Side-chain swaps in a nanobody designed against dTDP-4-dehydrorhamnose 3,5-epimerase

Target, a bacterial dTDP-4-dehydrorhamnose 3,5-epimerase: MKEKEFGQDEGKKVVNNVILKTNIFDIKIHPLKKISDQRGMVMHMLRCDTSHFSKFGEVYFSTIKENATKAWKKHLFMTQNLAVPVGKIKLVCFDDRKNSFSYGLIDEIYLGIEHFYLVTVPPLIWYGFQGIGACESLIANCTDMPHDPNEVVRKSESDESIPYKWF

Starting nanobody, numbered sequentially along the chain: QVQLVETGGGLVQPGGSLRLSCTASGFTFSKWTMTWYRQAPGKQRELVAVINKNGSLINYTDSVRGRFTISRDNTKNMVYLQMNSLKPEDTAVYYCNVINNESWGQGTQVTVSS

Predicted starting complex, target first:
């Protein structure tokens, strides 16, 4: 079972407190606490008393099957706070904001139980993700406004204006 | 059928101002996010500004933030772009659009030149 495969690392202390750097200057990564005991674990995600919290909009969950890709979206207003409590994904972000310090740069961010981080994706960033775990992955998204399909622009996974190829 | 008519472009010196207008029809204007894009010769069309249905949310590309202001009038089905402190790199054809619509109007030419 997947929990048994991961559970051999838990039970004694919180891990994953390393803050990773990104190529895109305003994508933020925060390590998240996991607190384990013999019955399971508590995984913390987003607290209203942290410096990176702005406001509550919505919490929703997405699933993705192994090797499936969901790309590309850009939210024009919404900030996303993403964590992957089950499975593993590769999150890819692309910055096409003209005059950005990170214009033209790409981040590949691995998220899952072994890399339990909160990733904050600001508006106007292209993003997509791919399931890379052995089974279906669960993605939690805590946003700063209710999800609104009328503020999302899309490009095909194969769109050549984004300099990234999915496998 | 969505129709979009852009007006207000012209020739202006650096540091000058222009106000662009967009008249929109063929959809329920008050329910949709509106955008301004621009396209310089030989370049891809790029997002400039975006405004949600009631004007409570607005965003800009960084190169125009603080200089350009998007607004809308839902009683007149119009969206506007006030452009201040214009620079030569703002020279482009400017287009309005409703989000996710694939058809474009003719646009309005803005030329910033000394």
């Amino acid at each position: 079972m997947k929990e048994k495969e991961f559970g051999q690392d838990e039970g004694k202390k919180v891990v994953n407190n390393v803050i990773l750097k990104t190529n895109i200057f305003d994508i933020k990564i925060h390590p998240l606490k996991k607190i384990s005991d013999q019955r399971g674990m508590v995984m913390h995600m987003l607290r209203c008393d942290t410096s990176h919290f702005s406001k509550f909009g919505e919490v929703y969950f997405s699933t993705i099957k192994e090797n499936a890709t969901k790309a590309w979206k850009k939210h024009l207003f919404m900030t996303q706070n993403l964590a992957v409590p089950v499975g593993k994904i590769k999150l890819v972000c692309f910055d096409d904001r003209k005059n950005s310090f990170s214009y033209g740069l790409i981040d590949e961010i691995y998220l899952g139980i072994e890399h339990f981080y909160l990733v904050t994706v600001p508006p106007l960033i292209w993003y997509g993700f791919q399931g890379i775990g052995a089974c279906e992955s669960l993605i939690a998204n805590c946003t700063d406004m209710p999800h609104d399909p009328n503020e999302v622009v899309r490009k095909s996974e194969s769109d050549e204006s984004i300099p990234y190829k999915w496998f | 059928q969505v129709q979009l008519v852009e007006t207000g472009g012209g020739l202006v010196q650096p540091g000058g101002s222009l106000r662009l207008s967009c008249t929109a029809s063929g959809f329920t204007f008050s329910k949709w996010t509106m955008t301004w894009y621009r396209q310089a010769p030989g370049k891809q069309r790029e997002l400039v500004a975006v405004i949600n249905k009631n004007g409570s949310l607005i965003n800009y590309t960084d190169s125009v933030r603080g200089r350009f202001t998007i607004s809308r009038d839902n009683t007149k089905n119009m969206v506007y772009l006030q452009m201040n402190s214009l620079k030569p790199e703002d020279t482009a054809v400017y287009y309005c659009n409703v989000i996710n619509n694939e058809s474009w109007g003719q646009g309005t030419q803005v030329t910033v030149s000394s």

All structures and changes in binding described here were predicted by computation, and none was measured.

Round 1. The swap I99F altered a binder CDR3 residue that had rested against target N150 and E151. Once it was made, the binder was predicted to grip the target more loosely than the starting design, which remained the running best. The variant could not be placed reliably on the target, so its contacts were unknown. A rigid aromatic ring may have been too large for the space that isoleucine filled.

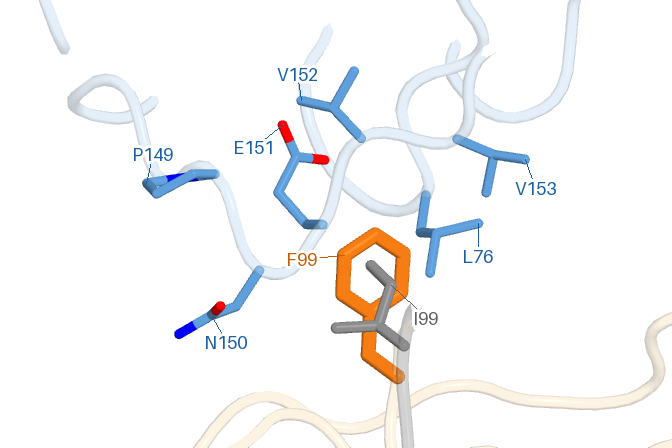
I99F beside target L76 and P149 to V153, with the old side chain in gray, the new one in orange and target residues in blue. The close-ups each come from a single predicted structure, whose polar contacts are dashed; the text counts only contacts that most of the models share.

Round 2. In T33L/L57F, binder T33 in CDR1 had hydrogen-bonded to the backbone of target N150, and L57 in CDR2 had lain against target F77 and M145. The variant looked like a worse binder than the running best in the predictions and was dropped. Its binding position was uncertain. Leucine lacks threonine's hydrogen-bonding hydroxyl, a plausible cost, although either swap could have been responsible.

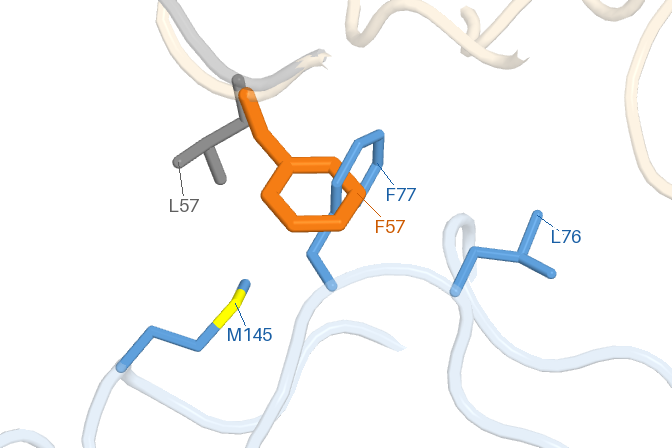
L57F near target L76, F77 and M145, with the variant overlaid on the earlier design's pose.

Round 3. I51L changed a binder CDR2 residue that had only grazed target F77. The variant was expected to bind more weakly than the running best and was not kept. No dependable arrangement of the complex emerged. So marginal a contact did not explain the loss, though isoleucine's branching may have helped to support the shape of CDR2.

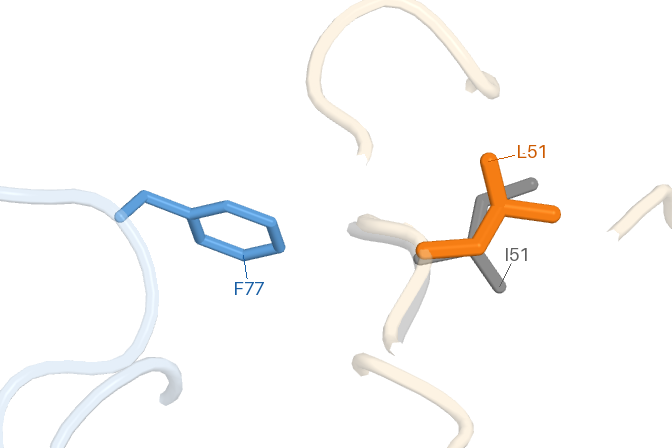
I51L shown with target F77.

Round 4. L57G/N59I replaced two binder CDR2 residues that had contacted target F77. L57 had also touched target M145, and N59 had hydrogen-bonded to the backbone of target L76. With these swaps, the binder was predicted to bind less avidly, and the running best stood. The new contacts could not be assigned. Glycine offers no side chain for packing and isoleucine no side-chain hydrogen bond, so both may have cost something.

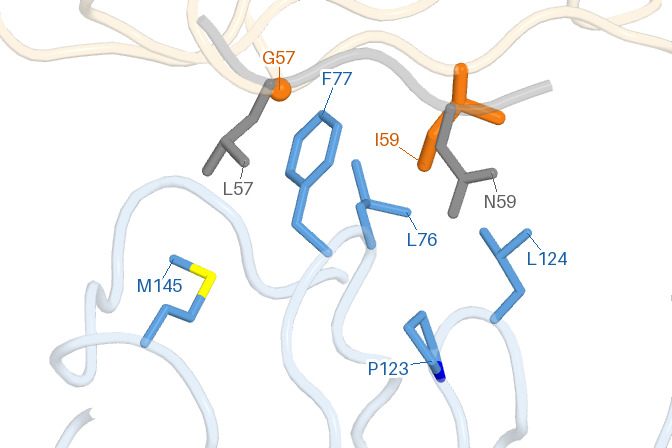
L57G/N59I among target L76, F77, P123, L124 and M145.

Round 5. In K31T/I99Y, binder K31 in CDR1 had brushed target N150, while I99 had sat against target N150 and E151. Predicted binding moved downward from the running best, and the pair was discarded. The variant had no well-defined placement. Together with round 1, this suggested that aromatic rings fitted poorly at binder position 99, although K31T was never tested alone.

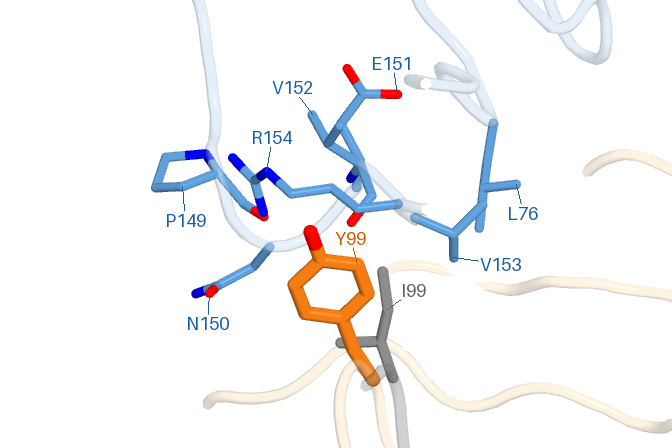
I99Y near target L76 and P149 to R154, with the variant superimposed on the earlier design's pose.

Round 6. K53N/L57R changed two binder CDR2 residues: K53 had made no lasting target contact, and L57 had leaned on target F77 and M145. The modelled hold on the target tightened, and the variant became the running best. Binder N53 likewise lacked a stable contact, while R57 kept both packing partners despite lying near the like charge of target K55. Arginine's long hydrocarbon stem can stand in for leucine, and removing binder K53 may have offset the added charge. The contacts did not show which swap brought the gain.

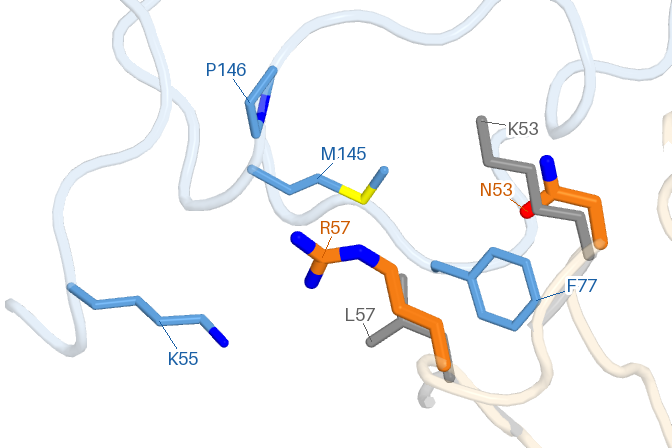
K53N/L57R with target K55, F77, M145 and P146.

Round 7. In R57F/I58Q, binder R57 had lain across target F77 and M145 near K55, and its CDR2 neighbour I58 had just reached target F77. Once both swaps were made, the binder was predicted to grip far more loosely than the running best, and neither was kept. No trustworthy pose was obtained. Any relief of charge repulsion was evidently insufficient. As in round 2, a ring at binder position 57 may have fitted badly, but a second swap again obscured the cause.

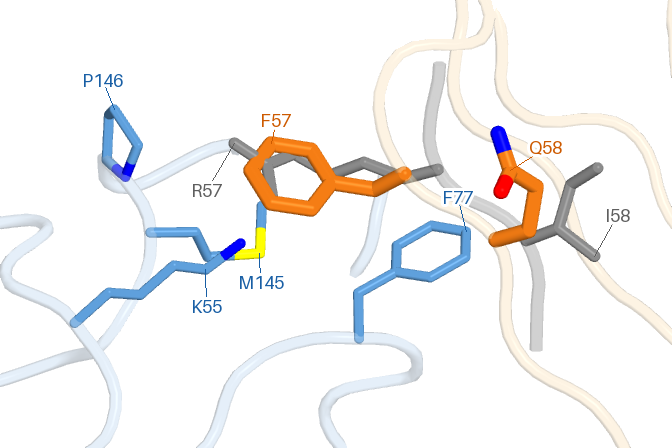
R57F/I58Q with target K55, F77, M145 and P146.

Round 8. W32R replaced a binder CDR1 tryptophan that had pressed against target N150. In the predictions the variant looked like a better binder than the running best, and it took over that role. Binder R32 itself only skimmed target N150, but the backbone of binder K31 gained a hydrogen bond to that residue, and binder T33 now packed against it. Removing the bulky ring probably let the loop settle around this small polar side chain.

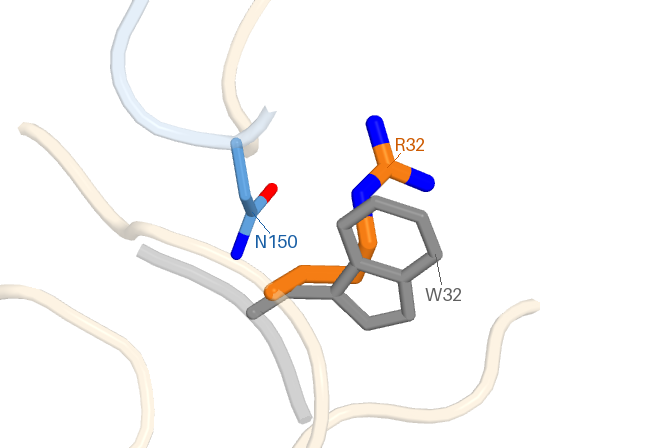
W32R beside target N150.

Round 9. In R32L/N100S, binder R32 had lightly touched target N150, and N100 in CDR3 had hydrogen-bonded to the backbone of target V152 and R154. The variant was expected to bind far more weakly than the running best and was set aside. Its position on the target was unresolved. Serine may have been too short to bridge the two strand residues, and leucine may have suited the polar surroundings of CDR1 poorly.

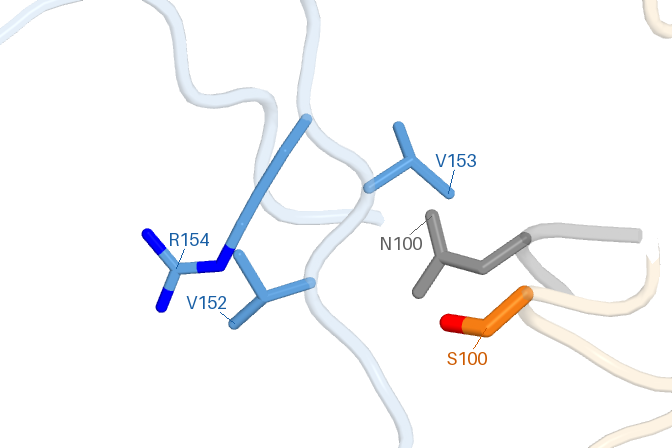
N100S alongside target V152, V153 and R154.

Round 10. In K31D/N53H, binder K31 had hydrogen-bonded through its backbone to target N150, which binder N53 now marginally contacted. With these swaps, the binder was predicted to bind about as before, and the running best was retained. Binder D31 preserved the hydrogen bond, and H53 had no persistent contact. A bond made by the main chain can survive a reversal of side-chain charge, which probably contributed to the tolerance.

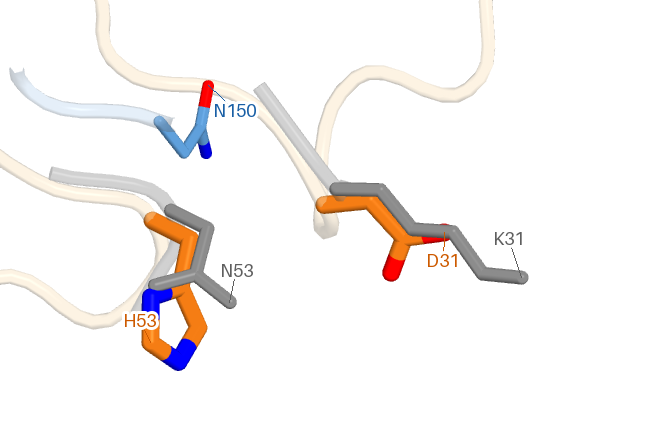
K31D/N53H around target N150.

Round 11. In T33H/I99K, binder T33 had nestled against target N150 and hydrogen-bonded to both its backbone and side chain. Binder I99 had by then been in contact with target L76, E151 and V153. Computed binding went sharply downward from the running best, and the variant was rejected. It could not be positioned with confidence. Histidine may have crowded a site suited to threonine, and lysine would have brought a charge beside two hydrophobic side chains.

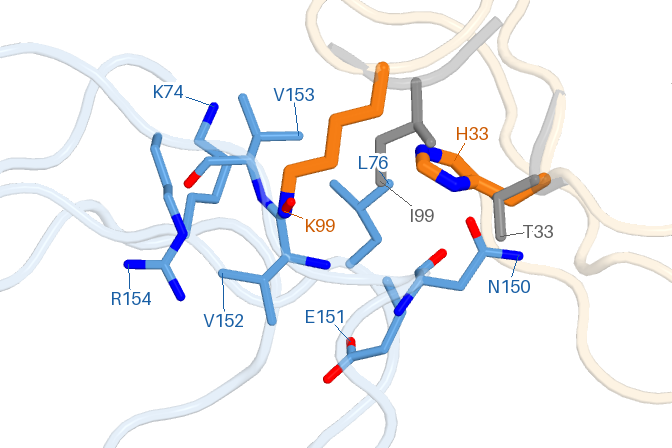
T33H/I99K near target K74, L76 and N150 to R154, with the variant overlaid on the earlier design's pose.

Round 12. In K31D/V50P, the backbone of binder K31 had bonded to target N150, and V50 in CDR2 had rested on target L76 and F77. The predicted hold tightened, and both swaps entered the running best. Binder D31 and P50 kept the contacts of the residues they replaced, so no new interaction explained the gain. Because K31D had been part of a neutral pair in round 10, proline seemed the likelier contributor, perhaps by stiffening the start of CDR2, but it was not tested alone.

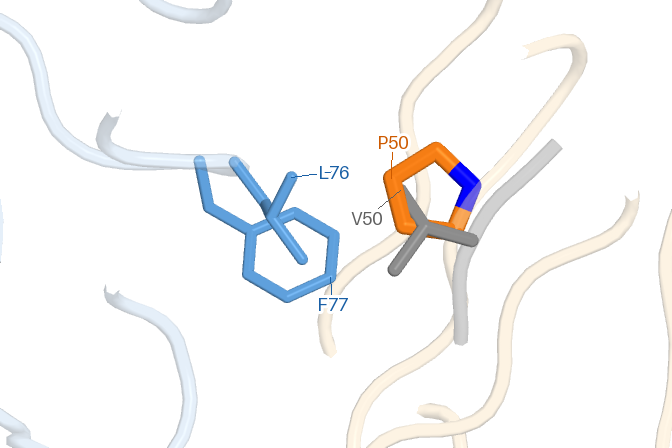
V50P next to target L76 and F77.

Round 13. In N53D/N100S, binder N53 had grazed target N150, and N100 had bonded to the main chain of target V152 and R154. Once these swaps were made, the modelled grip was looser than that of the running best, which was kept. Binder D53 made no consistent contact, and S100 scarcely reached target V152. Loss of hydrogen bonding to the strand was the likeliest cause, in line with round 9, though a cost from N53D could not be excluded.

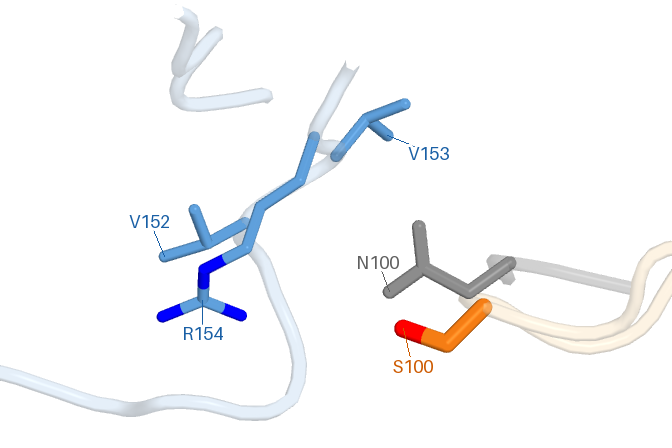
N100S shown with target V152, V153 and R154.

Round 14. N52K changed a binder CDR2 residue that had sat against target F77. The variant looked like a far worse binder than the running best in the predictions and was dropped. Binder K52 still contacted target F77 and formed a salt bridge with target D148, but binder N100 lost its hydrogen bond to the backbone of target R154. The longer side chain may have shifted the binder, and the ion pair may not have repaid the cost of stripping water from lysine.

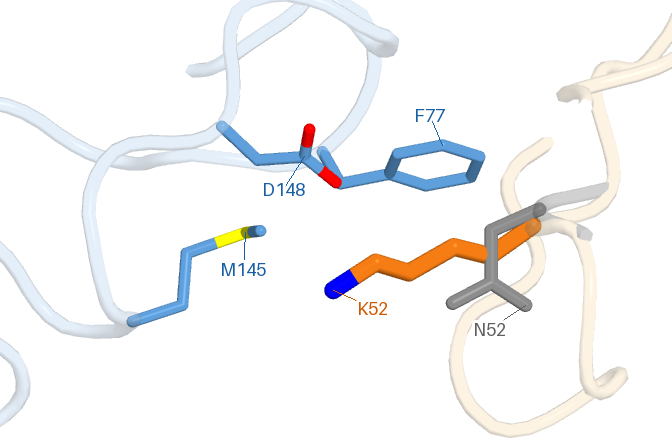
N52K among target F77, M145 and D148.

Round 15. In R32Y/I58F, binder R32 and I58 had made only glancing contact with target N150 and F77, respectively. The variant was expected to bind more weakly than the running best and was not carried forward. Both new rings stayed at the margin, and binder T33 no longer packed against target N150. This mirrored round 8 and suggested that a ring at binder position 32 hindered its neighbour, although I58F may also have contributed.

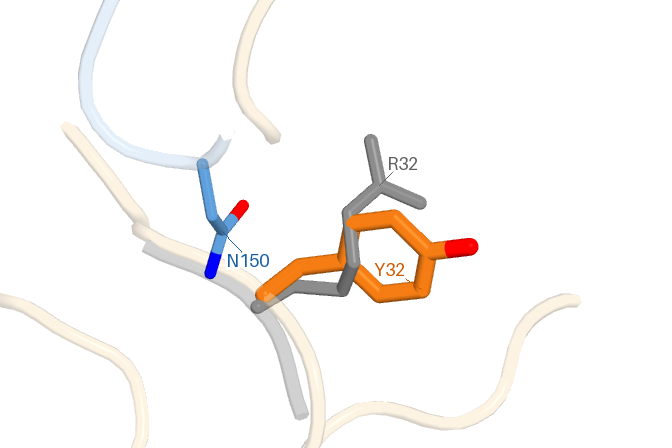
R32Y beside target N150.

Round 16. In D31Y/T33L, the backbone of binder D31 had bonded to target N150, while T33 had touched target F77 and N150 and bonded to the latter's backbone. With these swaps, the binder was predicted to bind far less avidly, and the running best was unchanged. No reliable geometry was found. As in rounds 2 and 11, the loss of threonine's small size and hydroxyl was a plausible cause, but it could not be separated from the accompanying swap.

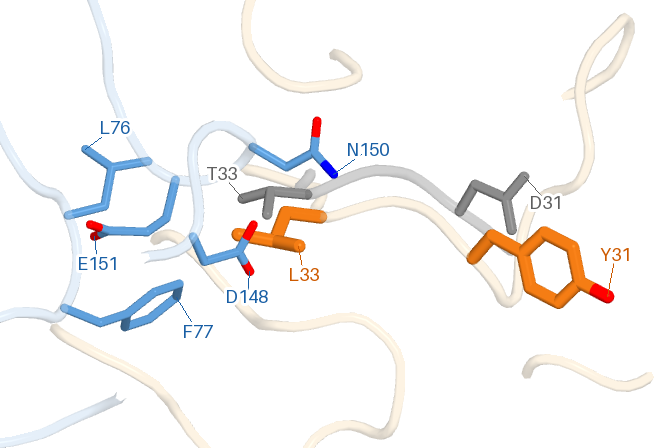
D31Y/T33L with target L76, F77, D148, N150 and E151.

The best design overall came from round 12 and carried K31D/W32R/V50P/K53N/L57R. It was predicted to bind far better than the starting design, and its interface was modelled with moderate confidence.

Final nanobody: QVQLVETGGGLVQPGGSLRLSCTASGFTFSDRTMTWYRQAPGKQRELVAPINNNGSRINYTDSVRGRFTISRDNTKNMVYLQMNSLKPEDTAVYYCNVINNESWGQGTQVTVSS

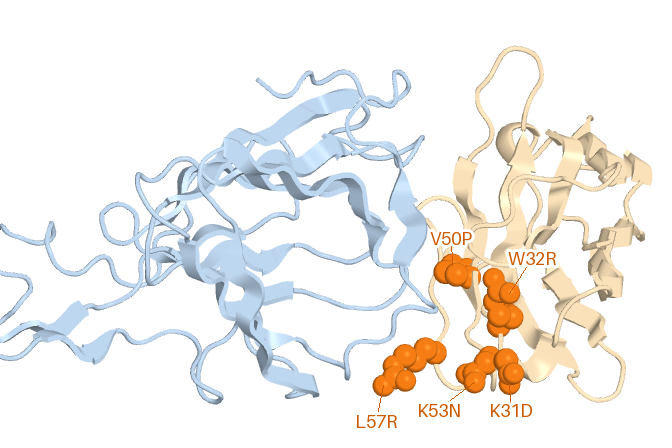
The whole final complex, with the target in pale blue, the binder in pale orange and the side chains that differ from the start as orange spheres.

The predictions favored a binder that engaged two main regions of the target. The hydrophobic patch of target L76, F77 and M145 was covered by binder P50, N52, R57 and N59. The preferred combination was a compact nonpolar residue at 50, a short neutral one at 52, a long flexible one at 57 and an amide at 59 that could bond to the target backbone. Binder framework residues E46, L47 and S63 added contacts with target K98, L124 and N99, respectively, but were never varied.

The second region, target N150 to R154, was held largely through hydrogen bonds involving main-chain atoms. Here the predictions favored a small hydroxyl-bearing side chain at binder position 33, a branched aliphatic one at 99 and an amide able to reach the target strand at 100, although the evidence for 33 and 100 came only from paired swaps. Binder position 31 bonded through its backbone with either charge, and arginine at 32 appeared to leave its neighbours room to engage target N150.

The predictions disfavored variants with aromatic rings at binder positions 32, 57 or 99, larger residues at 33, serine at 100, or even the conservative I51L. They also disfavored lysine at 52 despite its new salt bridge, which suggested that preserving the fit and the backbone hydrogen bonds mattered more than adding bulk or a charge pair.